Nanobody variants against a DUF5675 domain-containing protein

The target is a bacterial DUF5675 domain-containing protein: MMKAVLIRGKSDTKQTLGSLELKDATGTTVFTCKTLELDWENNKTQKSCIPTGNYKVTARKSPKYGSHFLVNDVPHRDTILIHQGNYHTEILGCILVGASHTDINKDGFKDVTSSKATLKKLLTIAPKGFELTIK

The starting nanobody, numbered sequentially along its chain, is: EVQLVESGGGVVQPGGSLRLSCAASGFTISSYLTAWYRQAAGIERELIASISSRGIPYYVDSVKGRFTISRDNSENTMYLQMNSLRAEDTGLYYCARKSLDRDEYDYWGQGTLVTVSS

The two are predicted to dock like this:
Amino acid sequence: MMKAVLIRGKSDTKQTLGSLELKDATGTTVFTCKTLELDWENNKTQKSCIPTGNYKVTARKSPKYGSHFLVNDVPHRDTILIHQGNYHTEILGCILVGASHTDINKDGFKDVTSSKATLKKLLTIAPKGFELTIK
Amino acid sequence: EVQLVESGGGVVQPGGSLRLSCAASGFTISSYLTAWYRQAAGIERELIASISSRGIPYYVDSVKGRFTISRDNSENTMYLQMNSLRAEDTGLYYCARKSLDRDEYDYWGQGTLVTVSS
Repeated sequence: MMKAVLIRGKSDTKQTLGSLELKDATGTTVFTCKTLELDWENNKTQKSCIPTGNYKVTARKSPKYGSHFLVNDVPHRDTILIHQGNYHTEILGCILVGASHTDINKDGFKDVTSSKATLKKLLTIAPKGFELTIK
Repeated sequence: EVQLVESGGGVVQPGGSLRLSCAASGFTISSYLTAWYRQAAGIERELIASISSRGIPYYVDSVKGRFTISRDNSENTMYLQMNSLRAEDTGLYYCARKSLDRDEYDYWGQGTLVTVSS
């Protein structure tokens, strides 16, 4: 099983910027990207990023998001996805992935770029999913 | 049409028990995370307990050990067994279904009133 670590970095009243590193079974890094989540709001549904800890992430497909990932077994949360998107206003607790952190829409909050392409690469590299540690 | 209907509320003394039911129609209850929320006067609805599609329960600290969430998939019904009830458990109890598209509840019941008074 491939293993990823998401390291949360700068946080403000709206969002948390982070980095994700994926390693294969030998511990070799095979993928990295930037992440964007909501700020921590005590794991409240619709308001908060999810708790730090360990999660099993599986590939999923839906009409709205196409191919993406589901973060399983988040306490009292469901449908916490790793999916495409650029801005904190597009998520209720999901994790966005991208190539860089840049203020695309000039709202004063850094966003993630190239999210669709970044997610596609992650799906190609880890088509069965991965274990995710969030710090 | 998706519907959730709560029942089983009533008046009970402190230390007593009640069992709430949430009958689901228009969807398969075991395909969704469903939850119980409580609304006391002057307070926003608060999460009490949830059960995931895989049957994994979650409880807030204030009810852990006193409340048990469960479901009967053949009856398409979720339950909340409430034991050792306290005055602060008084409120309107709602059940809700989590969306499969986003981490949000897309359907709510109308609520069933629980009053804990001596």

All structures and outcomes here come from computational prediction, not from experiment.

What happens when the nanobody takes R54→N, Y58→T and E104→N? In CDR2, R54 forms a salt bridge with target D73 and Y58 lies against target P75 and H76. In CDR3, E104 hydrogen-bonds to target Q46 and touches target L92. The variant is predicted to impair binding severely. It cannot be placed reliably, perhaps because a charge pair and aromatic packing disappear together.

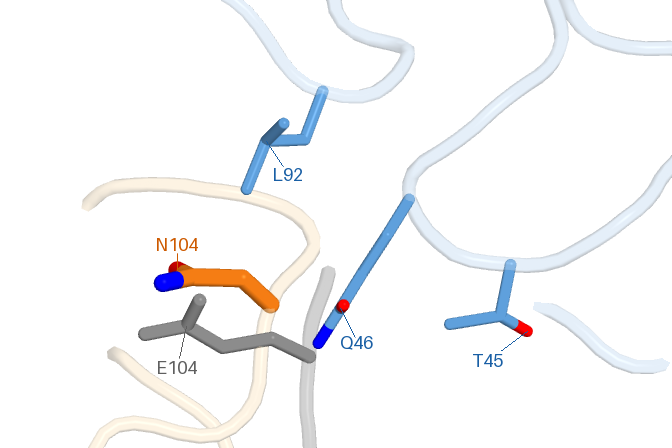
E104→N is shown with target T45, Q46 and L92, the old side chain gray, the new one orange and the target's residues blue. Dashes in these pictures mark polar contacts in a single prediction; the text counts only contacts that most of the models share.

How do S50→I, S99→I and D103→S compare with the incumbent, still the starting design? S50 grazes target H76, and the S99 backbone hydrogen-bonds to target T79. D103 pairs with target R77, touches target I80 and hydrogen-bonds to the backbone of target D78. The set is predicted to be very damaging. No dependable pose emerges, and serine's lack of charge is one plausible cause.

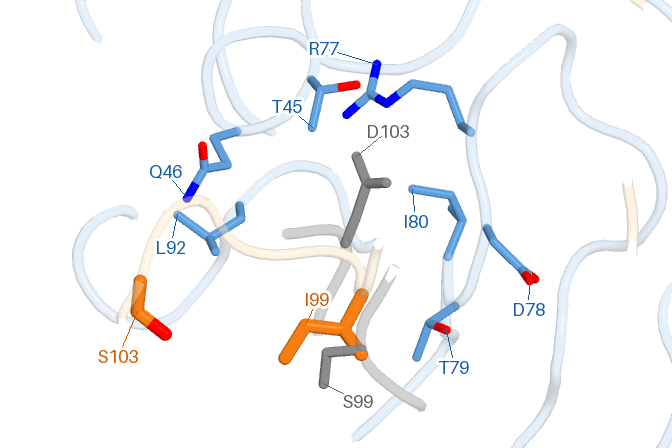
D103→S and S99→I are overlaid on the incumbent's pose, with target R77, D78, T79 and I80.

What about S50→T, D103→M and Y105→H, which also alters a tyrosine resting on target T45? Predicted binding is greatly impaired, and the geometry is uncertain. Methionine cannot reproduce the salt bridge to target R77, though the other substitutions may contribute.

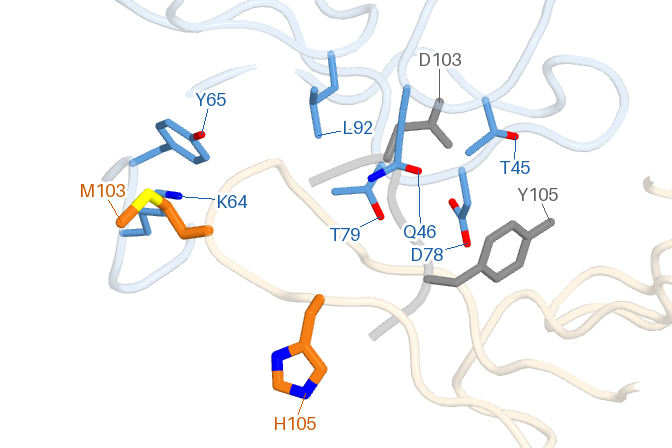
D103→M and Y105→H are overlaid on the incumbent's pose, with target T45, D78 and T79.

What follows from L100→D, D101→N and D103→E? The L100 backbone hydrogen-bonds to target R60, D101 brushes target K64, Y65 and T79, and position 103 stays acidic. This variant is predicted to be highly damaging and finds no clear placement. Glutamate may be too long for aspartate's contacts, but its effect cannot be separated from its neighbors'.

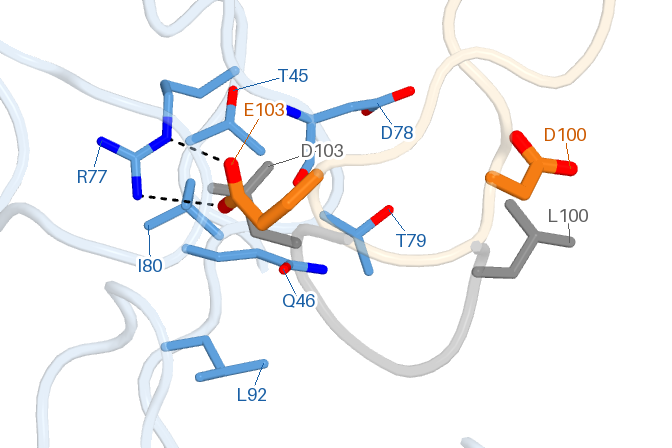
D103→E and L100→D appear with target R77, D78, T79 and I80.

How does the nanobody fare with I56→R, K98→L and L100→E? I56 just reaches target D73, K98 hydrogen-bonds to target T45 and the target's H76 backbone, and L100 meets target R60. The substitutions are predicted to impair binding sharply. The pose is unresolved, but leucine cannot donate lysine's hydrogen bonds, which may outweigh any relief from repulsion by nearby target R77.

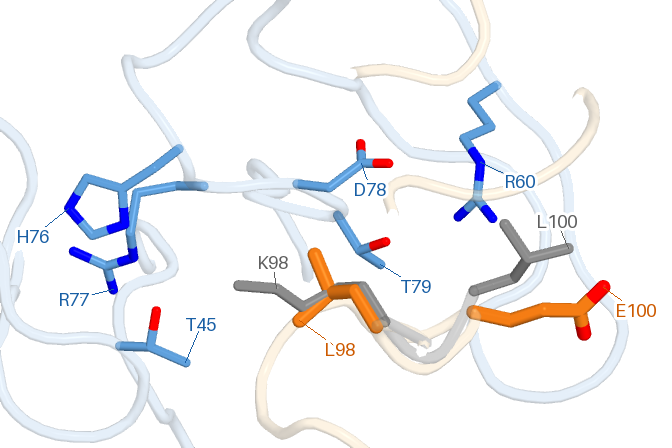
K98→L and L100→E are overlaid on the incumbent's pose, with target T45, R60, H76 and R77.

What is the effect of L33→D, S99→R and D103→Q? L33, in CDR1, sits against target H76 and D78, beside the stretch held by S99 and D103. The combination is predicted to be severely damaging, with no trustworthy pose. It plausibly brings an acid near target D78 while removing the one paired with target R77.

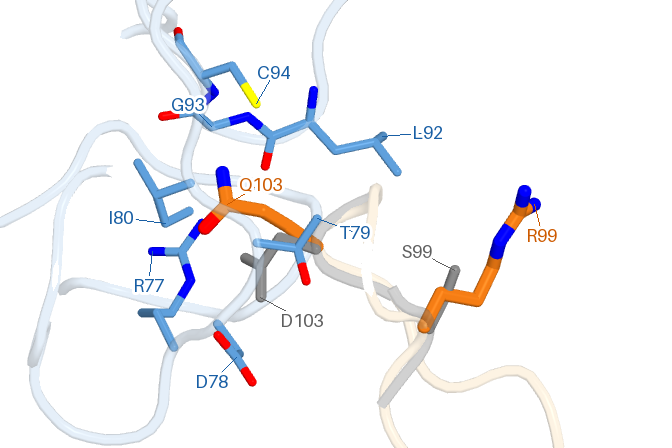
D103→Q and S99→R are overlaid on the incumbent's pose, with target R77, D78, T79 and I80.

Where do R54→G, S99→H and D103→L lead? The original residues bond to target D73, T79 and R77, respectively. Modelled binding is heavily impaired. The nanobody has no settled position, possibly because neither glycine nor leucine can maintain a salt bridge.

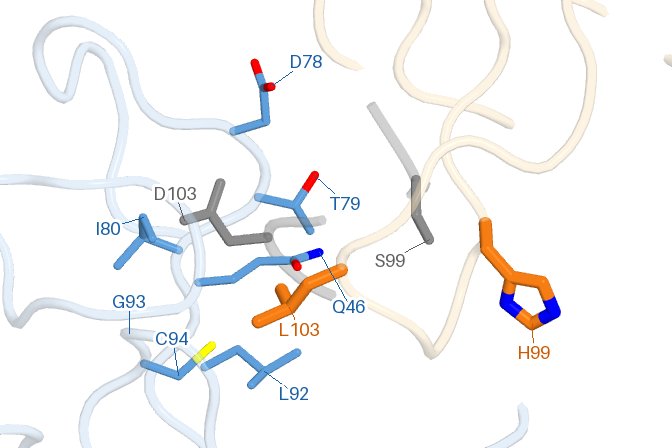
D103→L and S99→H appear with target D78, T79, I80 and L92.

What comes of S99→T and L100→Y, where the old residues use their backbones to bond to target T79 and R60? The pair is predicted to be very damaging. No reliable complex results, and the old contacts do not explain why, since both new residues retain those backbone groups.

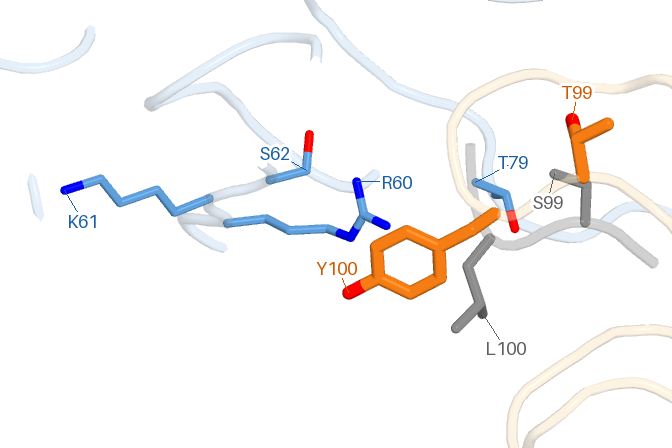
L100→Y and S99→T appear with target R60, K61, S62 and T79.

How do R54→N and R102→K perform? R54 pairs with target D73, while R102 leans on target L92 near the target's positively charged K64. They are predicted to impair binding greatly, leaving the placement in doubt. Lysine preserves the charge at 102, so the cost may lie in its different shape or the missing salt bridge at 54.

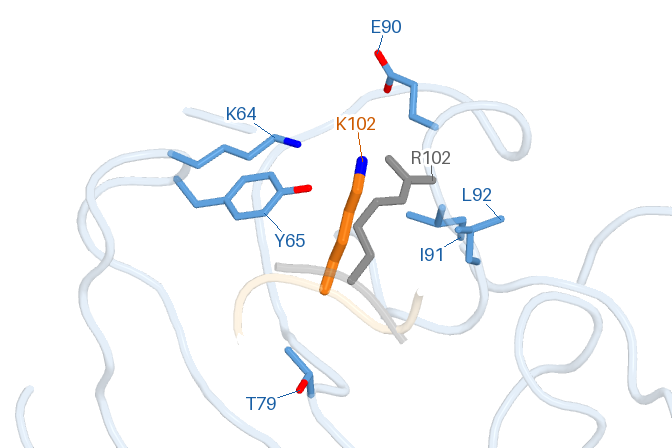
R102→K appears with target K64, Y65, E90 and L92.

What do S53→R and S99→L do? S53, in CDR2, has no consistent partner, and S99 makes its backbone bond to target T79. This variant is predicted to improve binding greatly and becomes the incumbent. R53 forms a salt bridge with target D78, which L99 only grazes. The L100 backbone switches from target R60 to target T79, K98 settles against target T45, and R102 and E104 lose their packing with target L92. The added charge pair is a likely benefit, although neither substitution is tested alone.

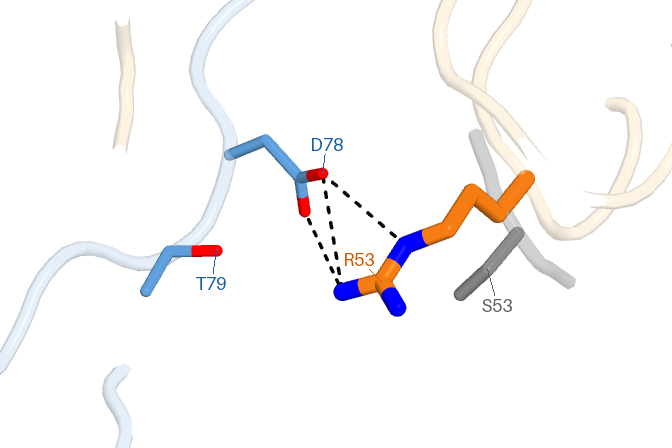
S53→R appears with target D78 and T79.

With R53 carried forward, what do L99→A, D101→T and E104→L bring? L99 and D101 lightly touch target D78 and T79, respectively, and E104 rests on target Q46. The set is predicted to be advantageous and gives the next incumbent. A99 and T101 make only glancing contacts, while L104 lies against target Q46 and L92. R102 returns to target L92, close to target K64. Extra nonpolar packing or an easier fit at 99 could explain the gain.

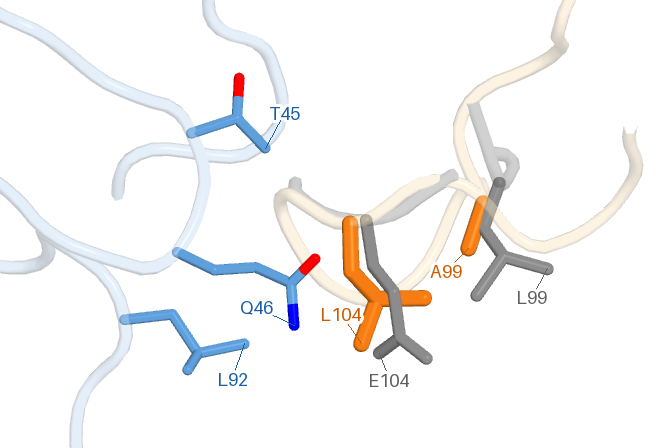
E104→L and L99→A appear with target T45, Q46 and L92.

How does this incumbent respond to L33→Y and Y105→S? L33 contacts target H76 and D78, and Y105 covers target T45. The changes are predicted to be highly damaging, and no convincing pose remains. Tyrosine may crowd the first site, while serine may leave the second underfilled.

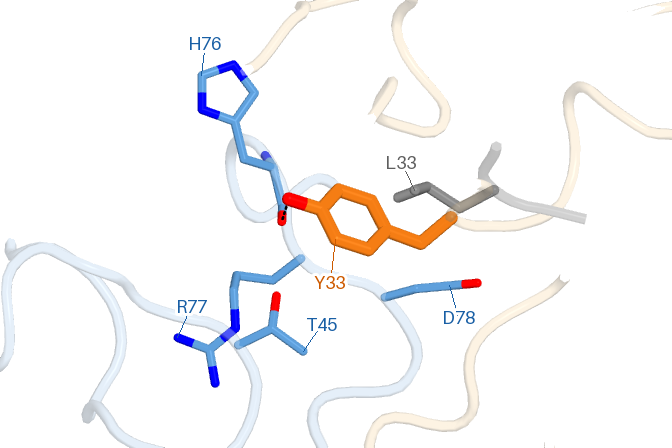
L33→Y appears with target T45, H76, R77 and D78.

What results from K98→L, L100→E and T101→E? K98 hydrogen-bonds to target T45 and H76, and the L100 backbone bonds to target T79, which T101 skims. The variant is predicted to impair binding severely. L98 now rests on target R77 and D78 without those hydrogen bonds, E100 has no stable partner, and L33 and R102 lose their packing against target D78 and L92, respectively. New salt bridges join E101 to target R60 and framework E44 to target K44, but apparently cannot compensate.

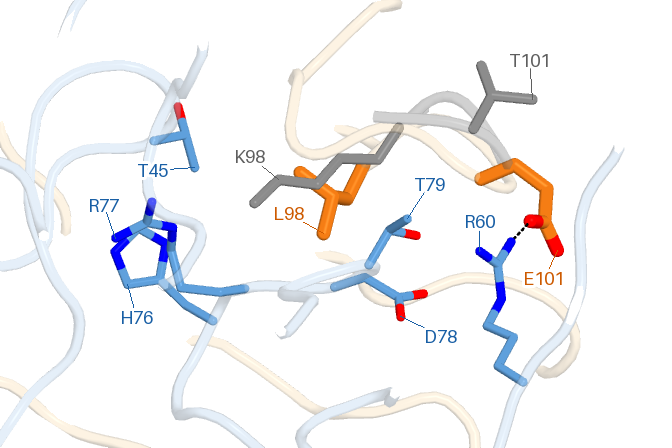
K98→L and T101→E appear with target T45, R60, H76, R77 and D78.

What if the substitutions are Y58→D, R102→Y and D103→I? Y58 contacts target P75 and H76, R102 contacts target L92, and D103 engages target R77, D78 and I80. A large impairment of binding is predicted. The arrangement is uncertain, but losing the ring at 58 and the acid at 103 could both matter.

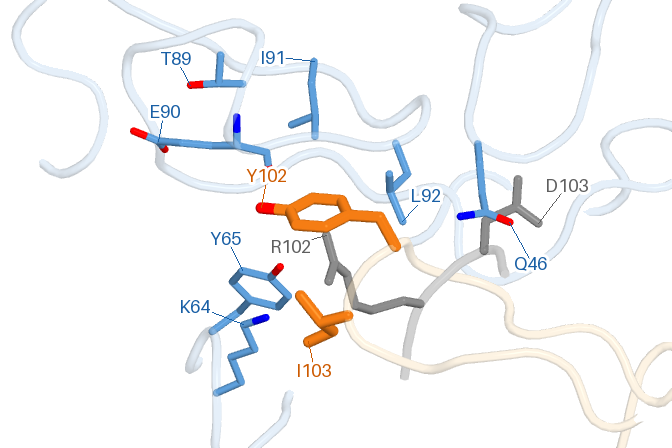
D103→I and R102→Y are overlaid on the incumbent's pose, with target Q46, K64, Y65 and L92.

And what of S50→L, Y58→A and R102→Y, which replace two neighbors of target H76 and one of target L92? These are predicted to be very damaging even with D103 intact. With no firm pose to inspect, crowding at 50, lost packing at 58 and a poor fit at 102 all remain possible.

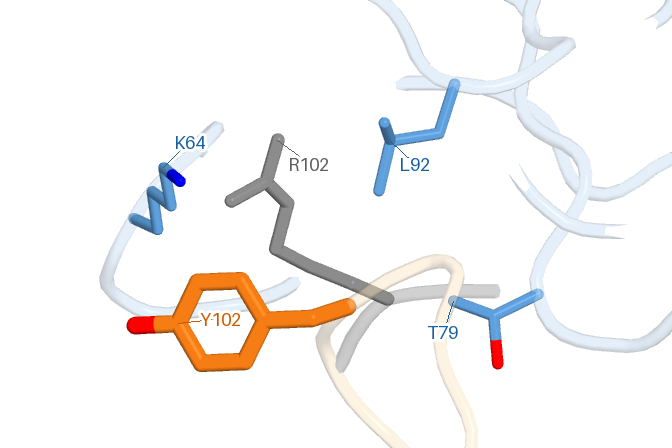
R102→Y is overlaid on the incumbent's pose, with target K64, T79 and L92.

How do R102→V and Y105→L fare in place of residues lying against target L92 and T45? They are predicted to impair binding strongly, and the complex is poorly defined. Nonpolar character alone seems insufficient, perhaps because arginine's reach or tyrosine's flat ring is needed.

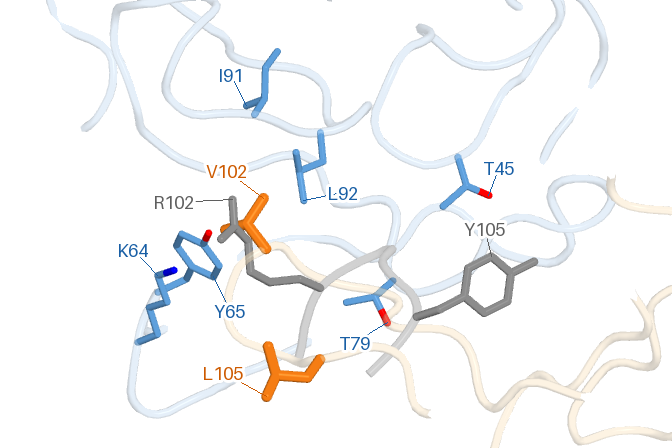
R102→V and Y105→L are overlaid on the incumbent's pose, with target T45, K64 and L92.

What happens when T101→D and L104→E restore two starting residues? T101 skims target T79, and L104 contacts target Q46 and L92. The pair is predicted to be tolerated, with about no change, so the incumbent stays. D101 grazes target R60 and T79, E104 keeps target Q46, and packing on target L92 fades. Meanwhile R53 gains a hydrogen bond to target T79 and R54 lies against target D73. Since this variant differs from the previous incumbent only by L99→A, alanine may account for much of that earlier gain.

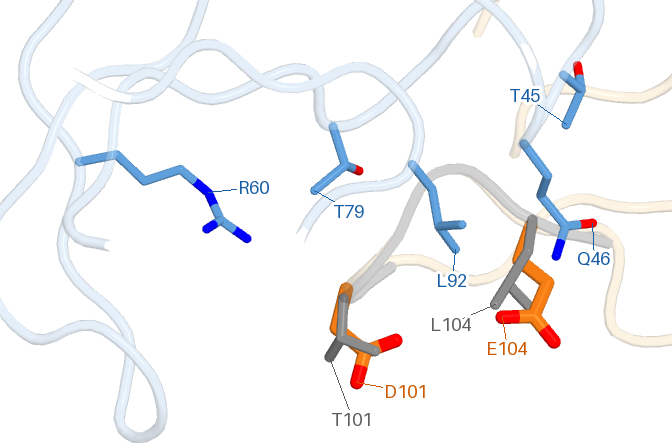
L104→E and T101→D appear with target Q46, R60, T79 and L92.

The best design overall carries S53→R, S99→A, D101→T and E104→L, and is predicted to bind far better than the start: EVQLVESGGGVVQPGGSLRLSCAASGFTISSYLTAWYRQAAGIERELIASISRRGIPYYVDSVKGRFTISRDNSENTMYLQMNSLRAEDTGLYYCARKALTRDLYDYWGQGTLVTVSS

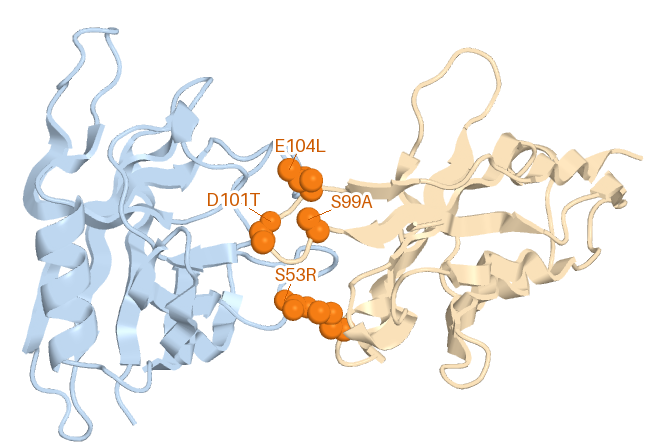
The whole final complex shows the target in pale blue and the nanobody in pale orange, with side chains that differ from the start as orange spheres.

The predictions favor a binder that complements the target loop containing D73, H76, R77 and D78. Arginines at binder positions 53 and 54 meet its two acids, aspartate at 103 pairs with its arginine, and lysine at 98 hydrogen-bonds to its backbone and to target T45. The binder's L33, L47 and Y58 supply nonpolar and aromatic surfaces around target H76, while Y105 covers target T45 and R102 reaches target L92. Alanine suits binder position 99, though the variants give no simple size rule there, and positions 101 and 104 accept either threonine with leucine or aspartate with glutamate.

The predictions disfavor replacing the binder's D103, even with glutamate, and trading established hydrogen bonds for salt bridges elsewhere. Every variant altering the binder's L33, S50, R54, Y58, K98, L100, R102 or Y105 also fares much worse. Those substitutions always come in combinations, so keeping these residues is prudent, although none is shown to be essential alone.